User: The target is acylphosphatase from Negativicutes.

Target sequence: MKRLFAQAYGRVQGVGFRYFVQSAAKKYGLSGWVKNMSDGSVTMEVQGDAPKLDSLFAEIKKGNVFIKVARIDTKSINIVDGDNGFDIKY

Starting minibinder sequence: SLFTRRERRAYVRILKRIGRNFGIPVPPDFDNASDDEIDAFANRALEKLDQLRKRGIQKPFFDAVIKLLEAVDQSPKGSPERKKALDKLLNLVQ

Here is the predicted structure of the unmutated complex.
Amino acid sequence: MKRLFAQAYGRVQGVGFRYFVQSAAKKYGLSGWVKNMSDGSVTMEVQGDAPKLDSLFAEIKKGNVFIKVARIDTKSINIVDGDNGFDIKY
Amino acid sequence: SLFTRRERRAYVRILKRIGRNFGIPVPPDFDNASDDEIDAFANRALEKLDQLRKRGIQKPFFDAVIKLLEAVDQSPKGSPERKKALDKLLNLVQ
Repeated sequence: MKRLFAQAYGRVQGVGFRYFVQSAAKKYGLSGWVKNMSDGSVTMEVQGDAPKLDSLFAEIKKGNVFIKVARIDTKSINIVDGDNGFDIKY
Repeated sequence: SLFTRRERRAYVRILKRIGRNFGIPVPPDFDNASDDEIDAFANRALEKLDQLRKRGIQKPFFDAVIKLLEAVDQSPKGSPERKKALDKLLNLVQ
């Protein structure tokens, strides 16, 4: 069980990326949140099992025809006790 | 007119972003488009977005955008429902 903070850059706003992350996080049983930033990047915190986190970030890096992640920076952060669900923040 | 001044400004901005983001050619001088030109482009956008949704790519996202575009069309001019739909659309496509 670990928690990551990440910041994604590229073609990541206005193309459904937050829905993409939320859907993948729910599929892998991961908790946390994802939010658009004013600089055009997207930040997230994601918590769960390390193999499932690896799967999530592999999908993020792959993207799709509209989602193009040019760079994603990650950092380990403290676990949040009792964290549940995966929310899009506004 | 079909829109308040504020609604028209927001909706044109949304539609231009949809066109740019999903490959739907935006008519020239669209900031000055008539209500008929706006409606015609919105219908073309809905057709393209529906095609993308049916291909299965990012279905929940395209479902949300389509539902909100329909909510703008079906809501009264100046209504809280329309304002809410426009605000959500801007967040999704901006």

Model: Every structure and binding outcome discussed here is a computational prediction, not a measurement.

User: What does L52I+Q58A do to the starting binder?

Model: Predicted affinity decreases, so the starting design remains the incumbent. Binder Q58, in a loop, hydrogen-bonds to target N64 and the backbone of target V15, and rests against target I67. Alanine has no polar side chain and only grazes N64. In helix 2, I52 keeps leucine's contact with target F66, which makes Q58A the likelier cause.

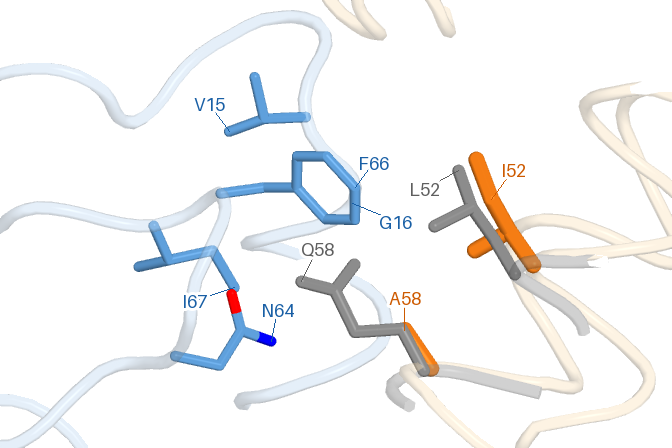
Q58A and L52I, with old side chains in gray, new ones in orange, and target V15, N64, F66 and I67 in blue. These views use one predicted model apiece and draw its polar contacts as dashes; the discussion ignores those that don't recur across predictions.

User: How about F61V+F62Q?

Model: This variant is predicted to be severely damaging. In the incumbent's helix 3, F61 lies against target V15, G16 and Y19, while F62 meets target F66. The variant has no reliable bound arrangement, so its contacts are unknown. A small valine and a polar glutamine probably cannot replace the broad nonpolar faces of the rings.

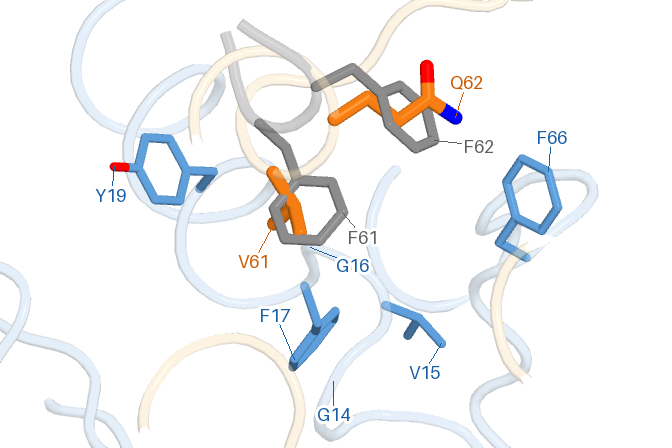
F61V and F62Q overlaid on the incumbent's pose, near target V15, G16, Y19 and F66.

User: What happens with F22G+F61M?

Model: Predicted affinity decreases sharply, and the binder can no longer be placed with confidence. Binder F22, in helix 1, normally covers target V15 and F66. Glycine removes that side chain and tends to loosen helices, while methionine at 61 is hydrophobic but lacks a flat ring to set against target Y19. Either could be responsible.

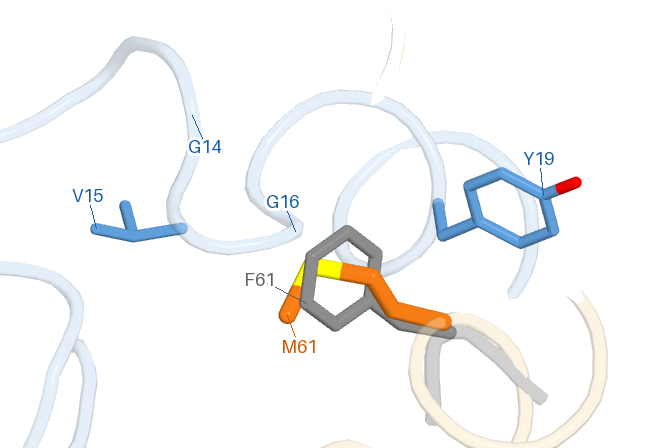
F61M superimposed on the incumbent's pose, with target G14, V15, G16 and Y19.

User: And Q58Y+F61S+L92Q?

Model: The combination is predicted to be very damaging, and no dependable complex emerges. It replaces the hydrogen-bonding amide of binder Q58 with a bulky ring. It also puts polar groups in place of F61 and of L92 in helix 4, both of which lean on target Y19. Lost hydrophobic cover is a plausible explanation, but the effects cannot be separated.

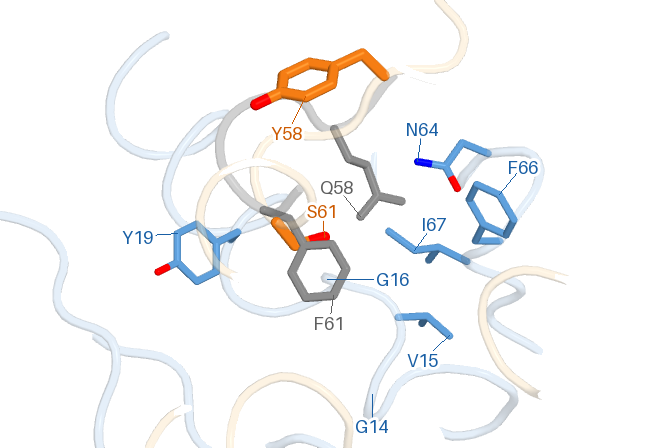
Q58Y and F61S laid over the incumbent's pose, beside target V15, Y19, N64 and I67.

User: What about E7D+N91D?

Model: Predicted affinity increases, and this variant becomes the incumbent. Binder N91, in helix 4, hydrogen-bonds to target R18. Aspartate is nearly the same shape but negatively charged, and turns that interaction into a salt bridge while keeping its own backbone hydrogen bond to R18 and the contact with target Y90. Binder position 7, in helix 1, has no consistent target contact either way, so the new charge pair probably explains the gain.

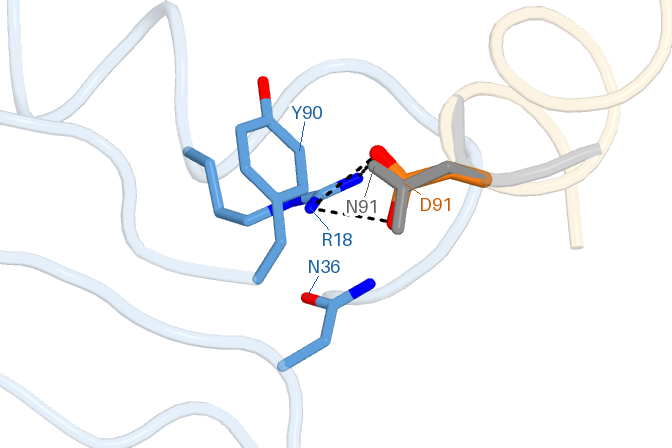
N91D with target R18, N36 and Y90.

User: How does L92F+V93A fare on that background?

Model: There is a large decrease in predicted affinity. In the incumbent, L92 sits against target Y19 and V93 just brushes target G14, whereas the variant's placement is uncertain. Phenylalanine is still hydrophobic, so its bulk or shape may be the difficulty, though trimming V93 could also contribute.

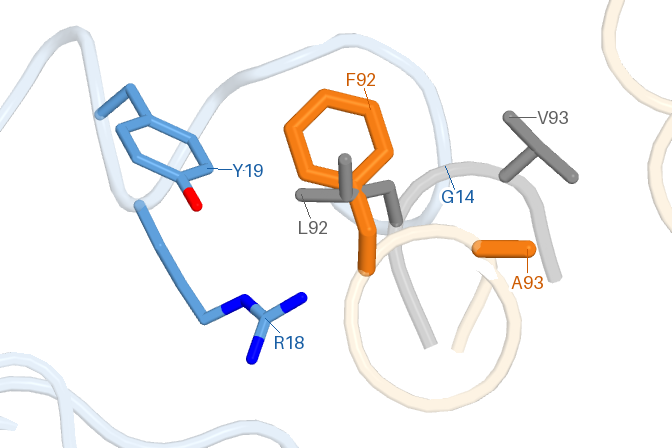
L92F and V93A near target G14, R18 and Y19.

User: What is the prediction for R17S+P60M?

Model: The pair is predicted to be advantageous, and both substitutions join the incumbent. The contacts do not explain why. Binder position 17, in helix 1, has no stable target contact before or after, and M60 only skims target Y19, against which P60 is well seated. Replacing proline might let helix 3 settle differently, but that is conjecture.

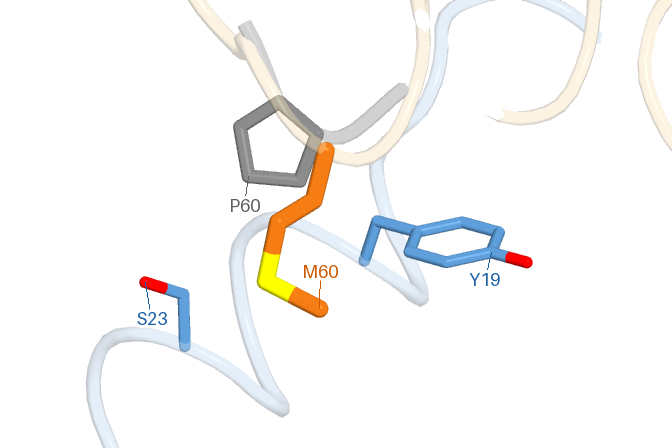
P60M beside target Y19 and S23.

User: What does F22S+L92W do?

Model: It is predicted to be highly damaging, leaving no trustworthy binding geometry. Serine is small and polar, a poor replacement for binder F22 against target V15 and F66. Tryptophan may also crowd the space that binder L92 fills beside target Y19. Both readings agree with the earlier variants at these positions, though neither is isolated.

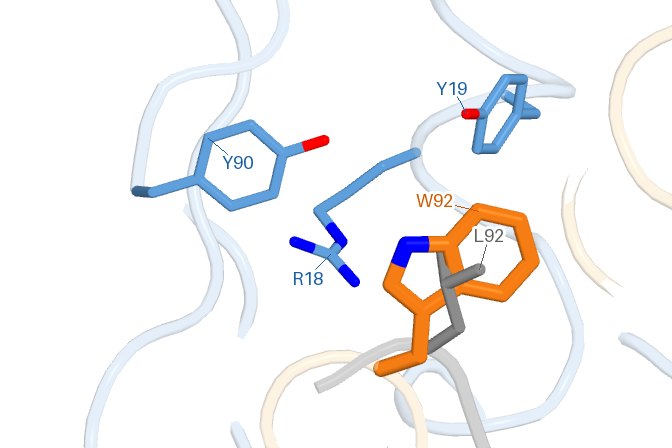
L92W overlaid on the incumbent's pose, with target R18, Y19 and Y90.

User: And N21R+E81D?

Model: Predicted affinity decreases. Binder N21, in helix 1, hydrogen-bonds to the backbone of target G14, touches target V15, and bonds through its own backbone to target R11. Arginine keeps the V15 and R11 interactions but loses the G14 hydrogen bond and brings a positive charge close to R11, which likely repels it. Binder position 81, in helix 4, makes no lasting target contact in either form.

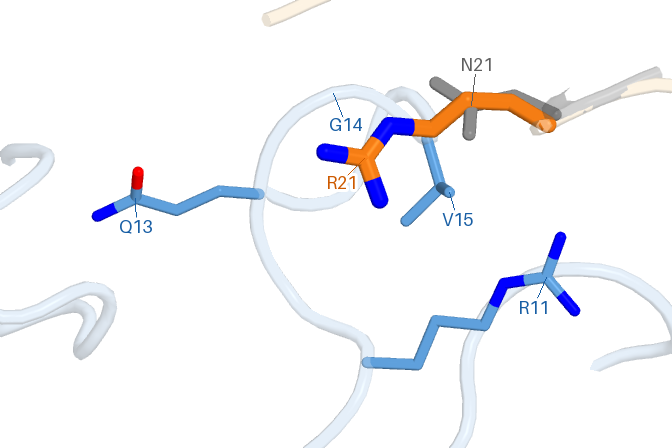
N21R among target R11, Q13, G14 and V15.

User: How does A42K+R53A+K77P compare?

Model: Predicted affinity increases, so all three substitutions are carried forward. Binder positions 42 and 53 lie in helix 2 and position 77 in a loop, and none engages the target consistently, before or after. Direct contacts therefore offer no explanation. Proline might stiffen the loop, or the redistributed charge might suit the binder's fold.

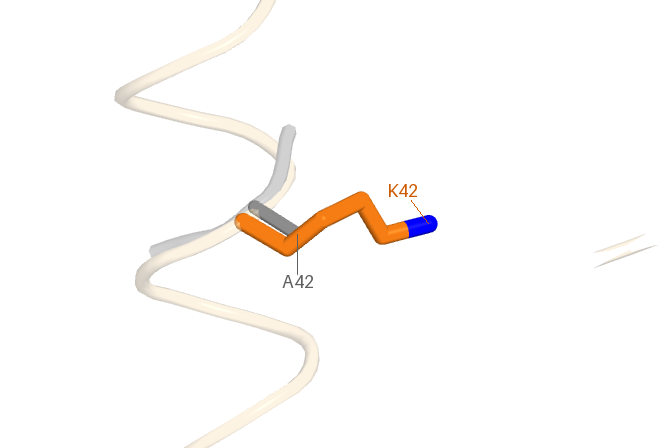
A42K, with no target residue near enough to be drawn.

User: What comes of R20P+Q58L+Q94N?

Model: This variant is predicted to be damaging. The incumbent's Q58 hydrogen-bonds to target N64 and the backbone of target V15 and G16. Leucine trades those bonds for nonpolar contact with target G16, F20 and I67, and neighboring binder I57 loses its contact with target V65. That suggests packing alone is a poor exchange here. Binder positions 20 and 94 stay at the fringe of the interface, although a proline at 20 could also distort helix 1.

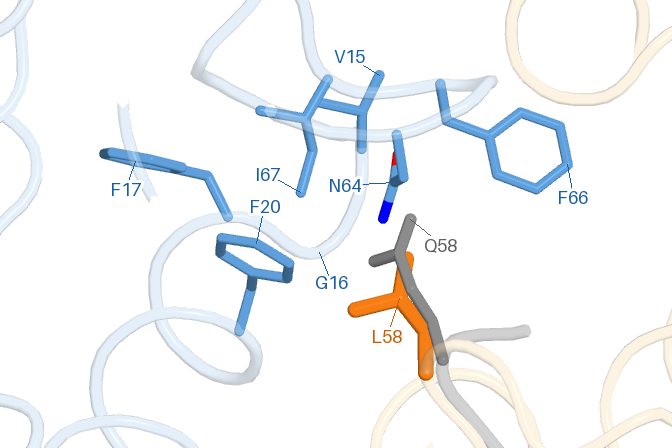
Q58L surrounded by target V15, G16, F20, N64 and I67.

User: What about N21K+D91E?

Model: Predicted affinity decreases. Binder K21 keeps the backbone hydrogen bond to target R11, but bonds to the backbone of target Q13 instead of G14 and loses contact with target V15. Binder E91 preserves the salt bridge with target R18 and aspartate's other contacts. Lysine is thus the stronger suspect, though glutamate's extra flexibility may carry a cost.

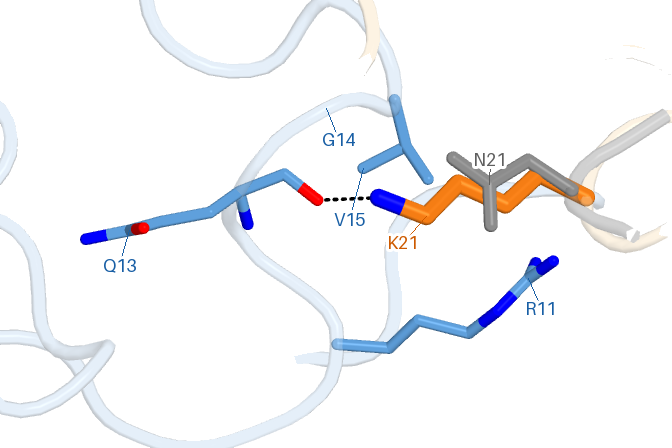
N21K next to target R11, Q13, G14 and V15.

User: And N21W+L52Q+F61T?

Model: Together they are predicted to be severely damaging, with no credible docked structure to inspect. Tryptophan lacks the compact amide that binder N21 offers target G14, glutamine puts a polar group where L52 meets target F66, and threonine is much smaller than F61. Any of these could undermine the interface.

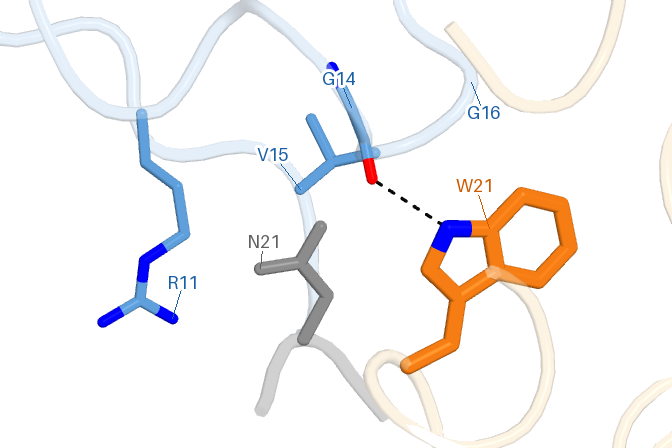
N21W with target R11, G14, V15 and G16.

User: How does F61D+Q94H turn out?

Model: Predicted affinity decreases steeply, and the binder's position is again unresolved. Its terminal Q94 only grazes target Q13 and G14, whereas F61 covers target V15, G16 and Y19. Burying a charged aspartate there would mean stripping away its water with little in return, so F61D is probably the main cause.

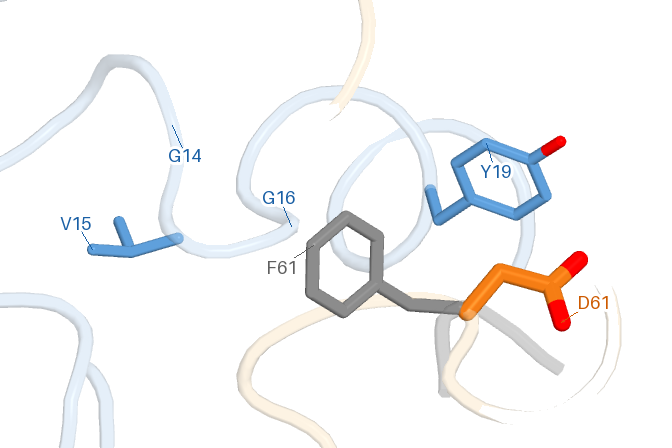
F61D superimposed on the incumbent's pose, near target G14, V15, G16 and Y19.

User: What is the effect of Q51E+F62L?

Model: It is predicted to be strongly damaging. Although leucine is hydrophobic, binder L62 does not maintain phenylalanine's contact with target F66, and binder F22 also slips away from target V15. A new backbone-to-backbone hydrogen bond between binder Q94 and target G14 does not compensate. Position 51, in the binder's helix 2, has no regular target contact either way, suggesting that the ring's reach at 62 supports the surrounding packing.

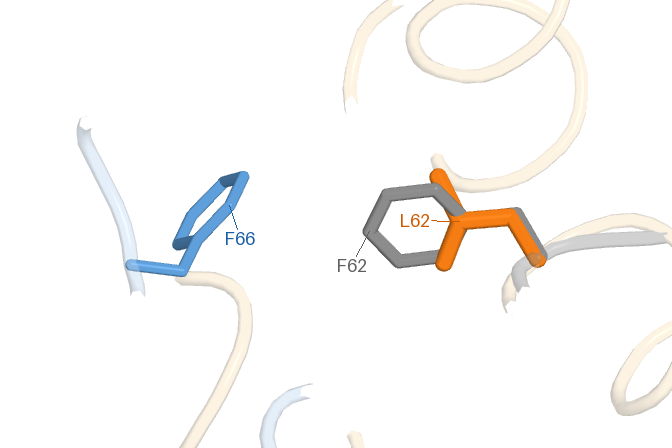
F62L and target F66.

User: What happens with N21A+L52I+Q94S?

Model: Predicted affinity decreases greatly. Binder A21 retains the backbone hydrogen bond to target R11, which needs no particular side chain, but loses the bond to target G14 and the contact with target V15. Binder I52 still meets target F66, and S94 remains peripheral. The visible losses point to N21A, although L52I also appears in an earlier damaging variant and cannot be cleared.

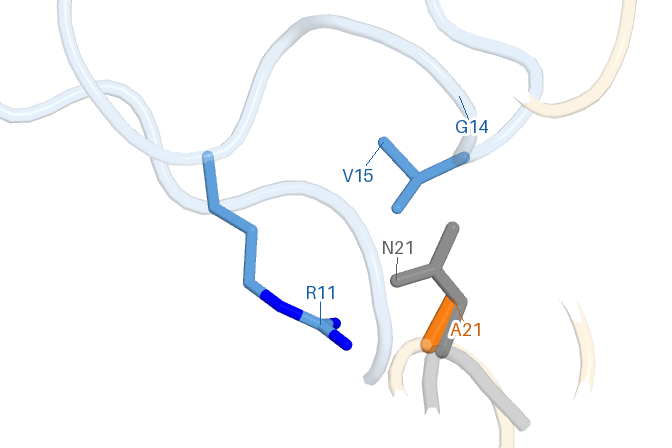
N21A beside target R11, G14 and V15.

User: And A45V+L92A?

Model: The variant is predicted to be damaging, so the incumbent stands. Binder A92 loses leucine's contact with target Y19 and only brushes target G14, V15 and R18. Binder position 45, in helix 2, has no persistent target contact with either side chain. Since variants with smaller, larger and polar residues at 92 all fall behind, leucine seems a good match in both size and chemistry.

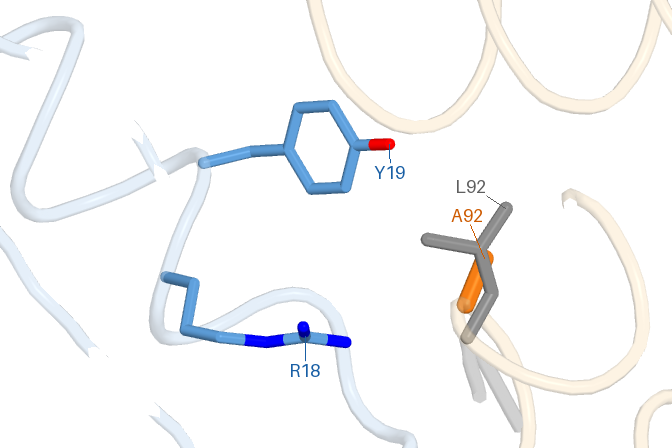
L92A near target R18 and Y19.

User: Which design is best overall?

Model: It is the incumbent carrying E7D+R17S+A42K+R53A+P60M+K77P+N91D. Its predicted affinity is far higher than the starting design's, and its interface is modelled with confidence.

Final sequence: SLFTRRDRRAYVRILKSIGRNFGIPVPPDFDNASDDEIDAFKNRALEKLDQLAKRGIQKMFFDAVIKLLEAVDQSPPGSPERKKALDKLLDLVQ

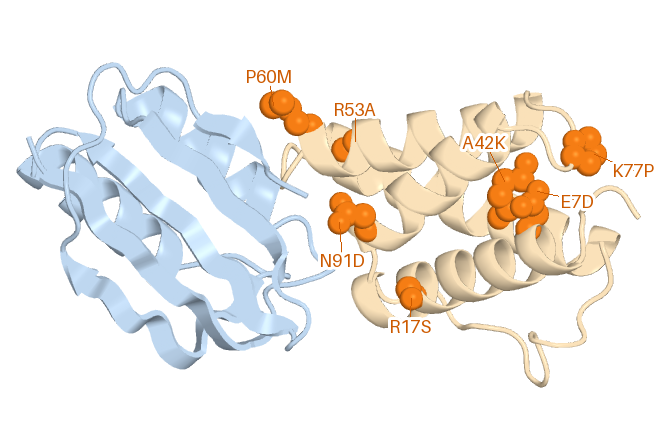
The whole final complex, with the target in pale blue, the binder in pale orange, and side chains that differ from the start as orange spheres.

User: What does this target want from a binder?

Model: The predictions favor well-fitted hydrophobic cover over target V15, Y19 and F66, though preferences at single positions are inferences because every variant combines substitutions. On the binder, that means phenylalanine at 22, 61 and 62 and leucine at 92. Binder L52 and I57 add packing against target F66, while binder M60 and A64 rest against target Y19 in the final model.

Around that patch, the predictions favor specific polar partners: binder N21 for the backbone of target G14, binder Q58 for target N64 and the backbone of V15 and G16, and binder D91 for a salt bridge with target R18. They disfavor replacing the phenylalanines, even with other hydrophobic residues, making position 92 larger, smaller or polar, giving up the amides at 21 and 58, and placing a positive charge beside target R11.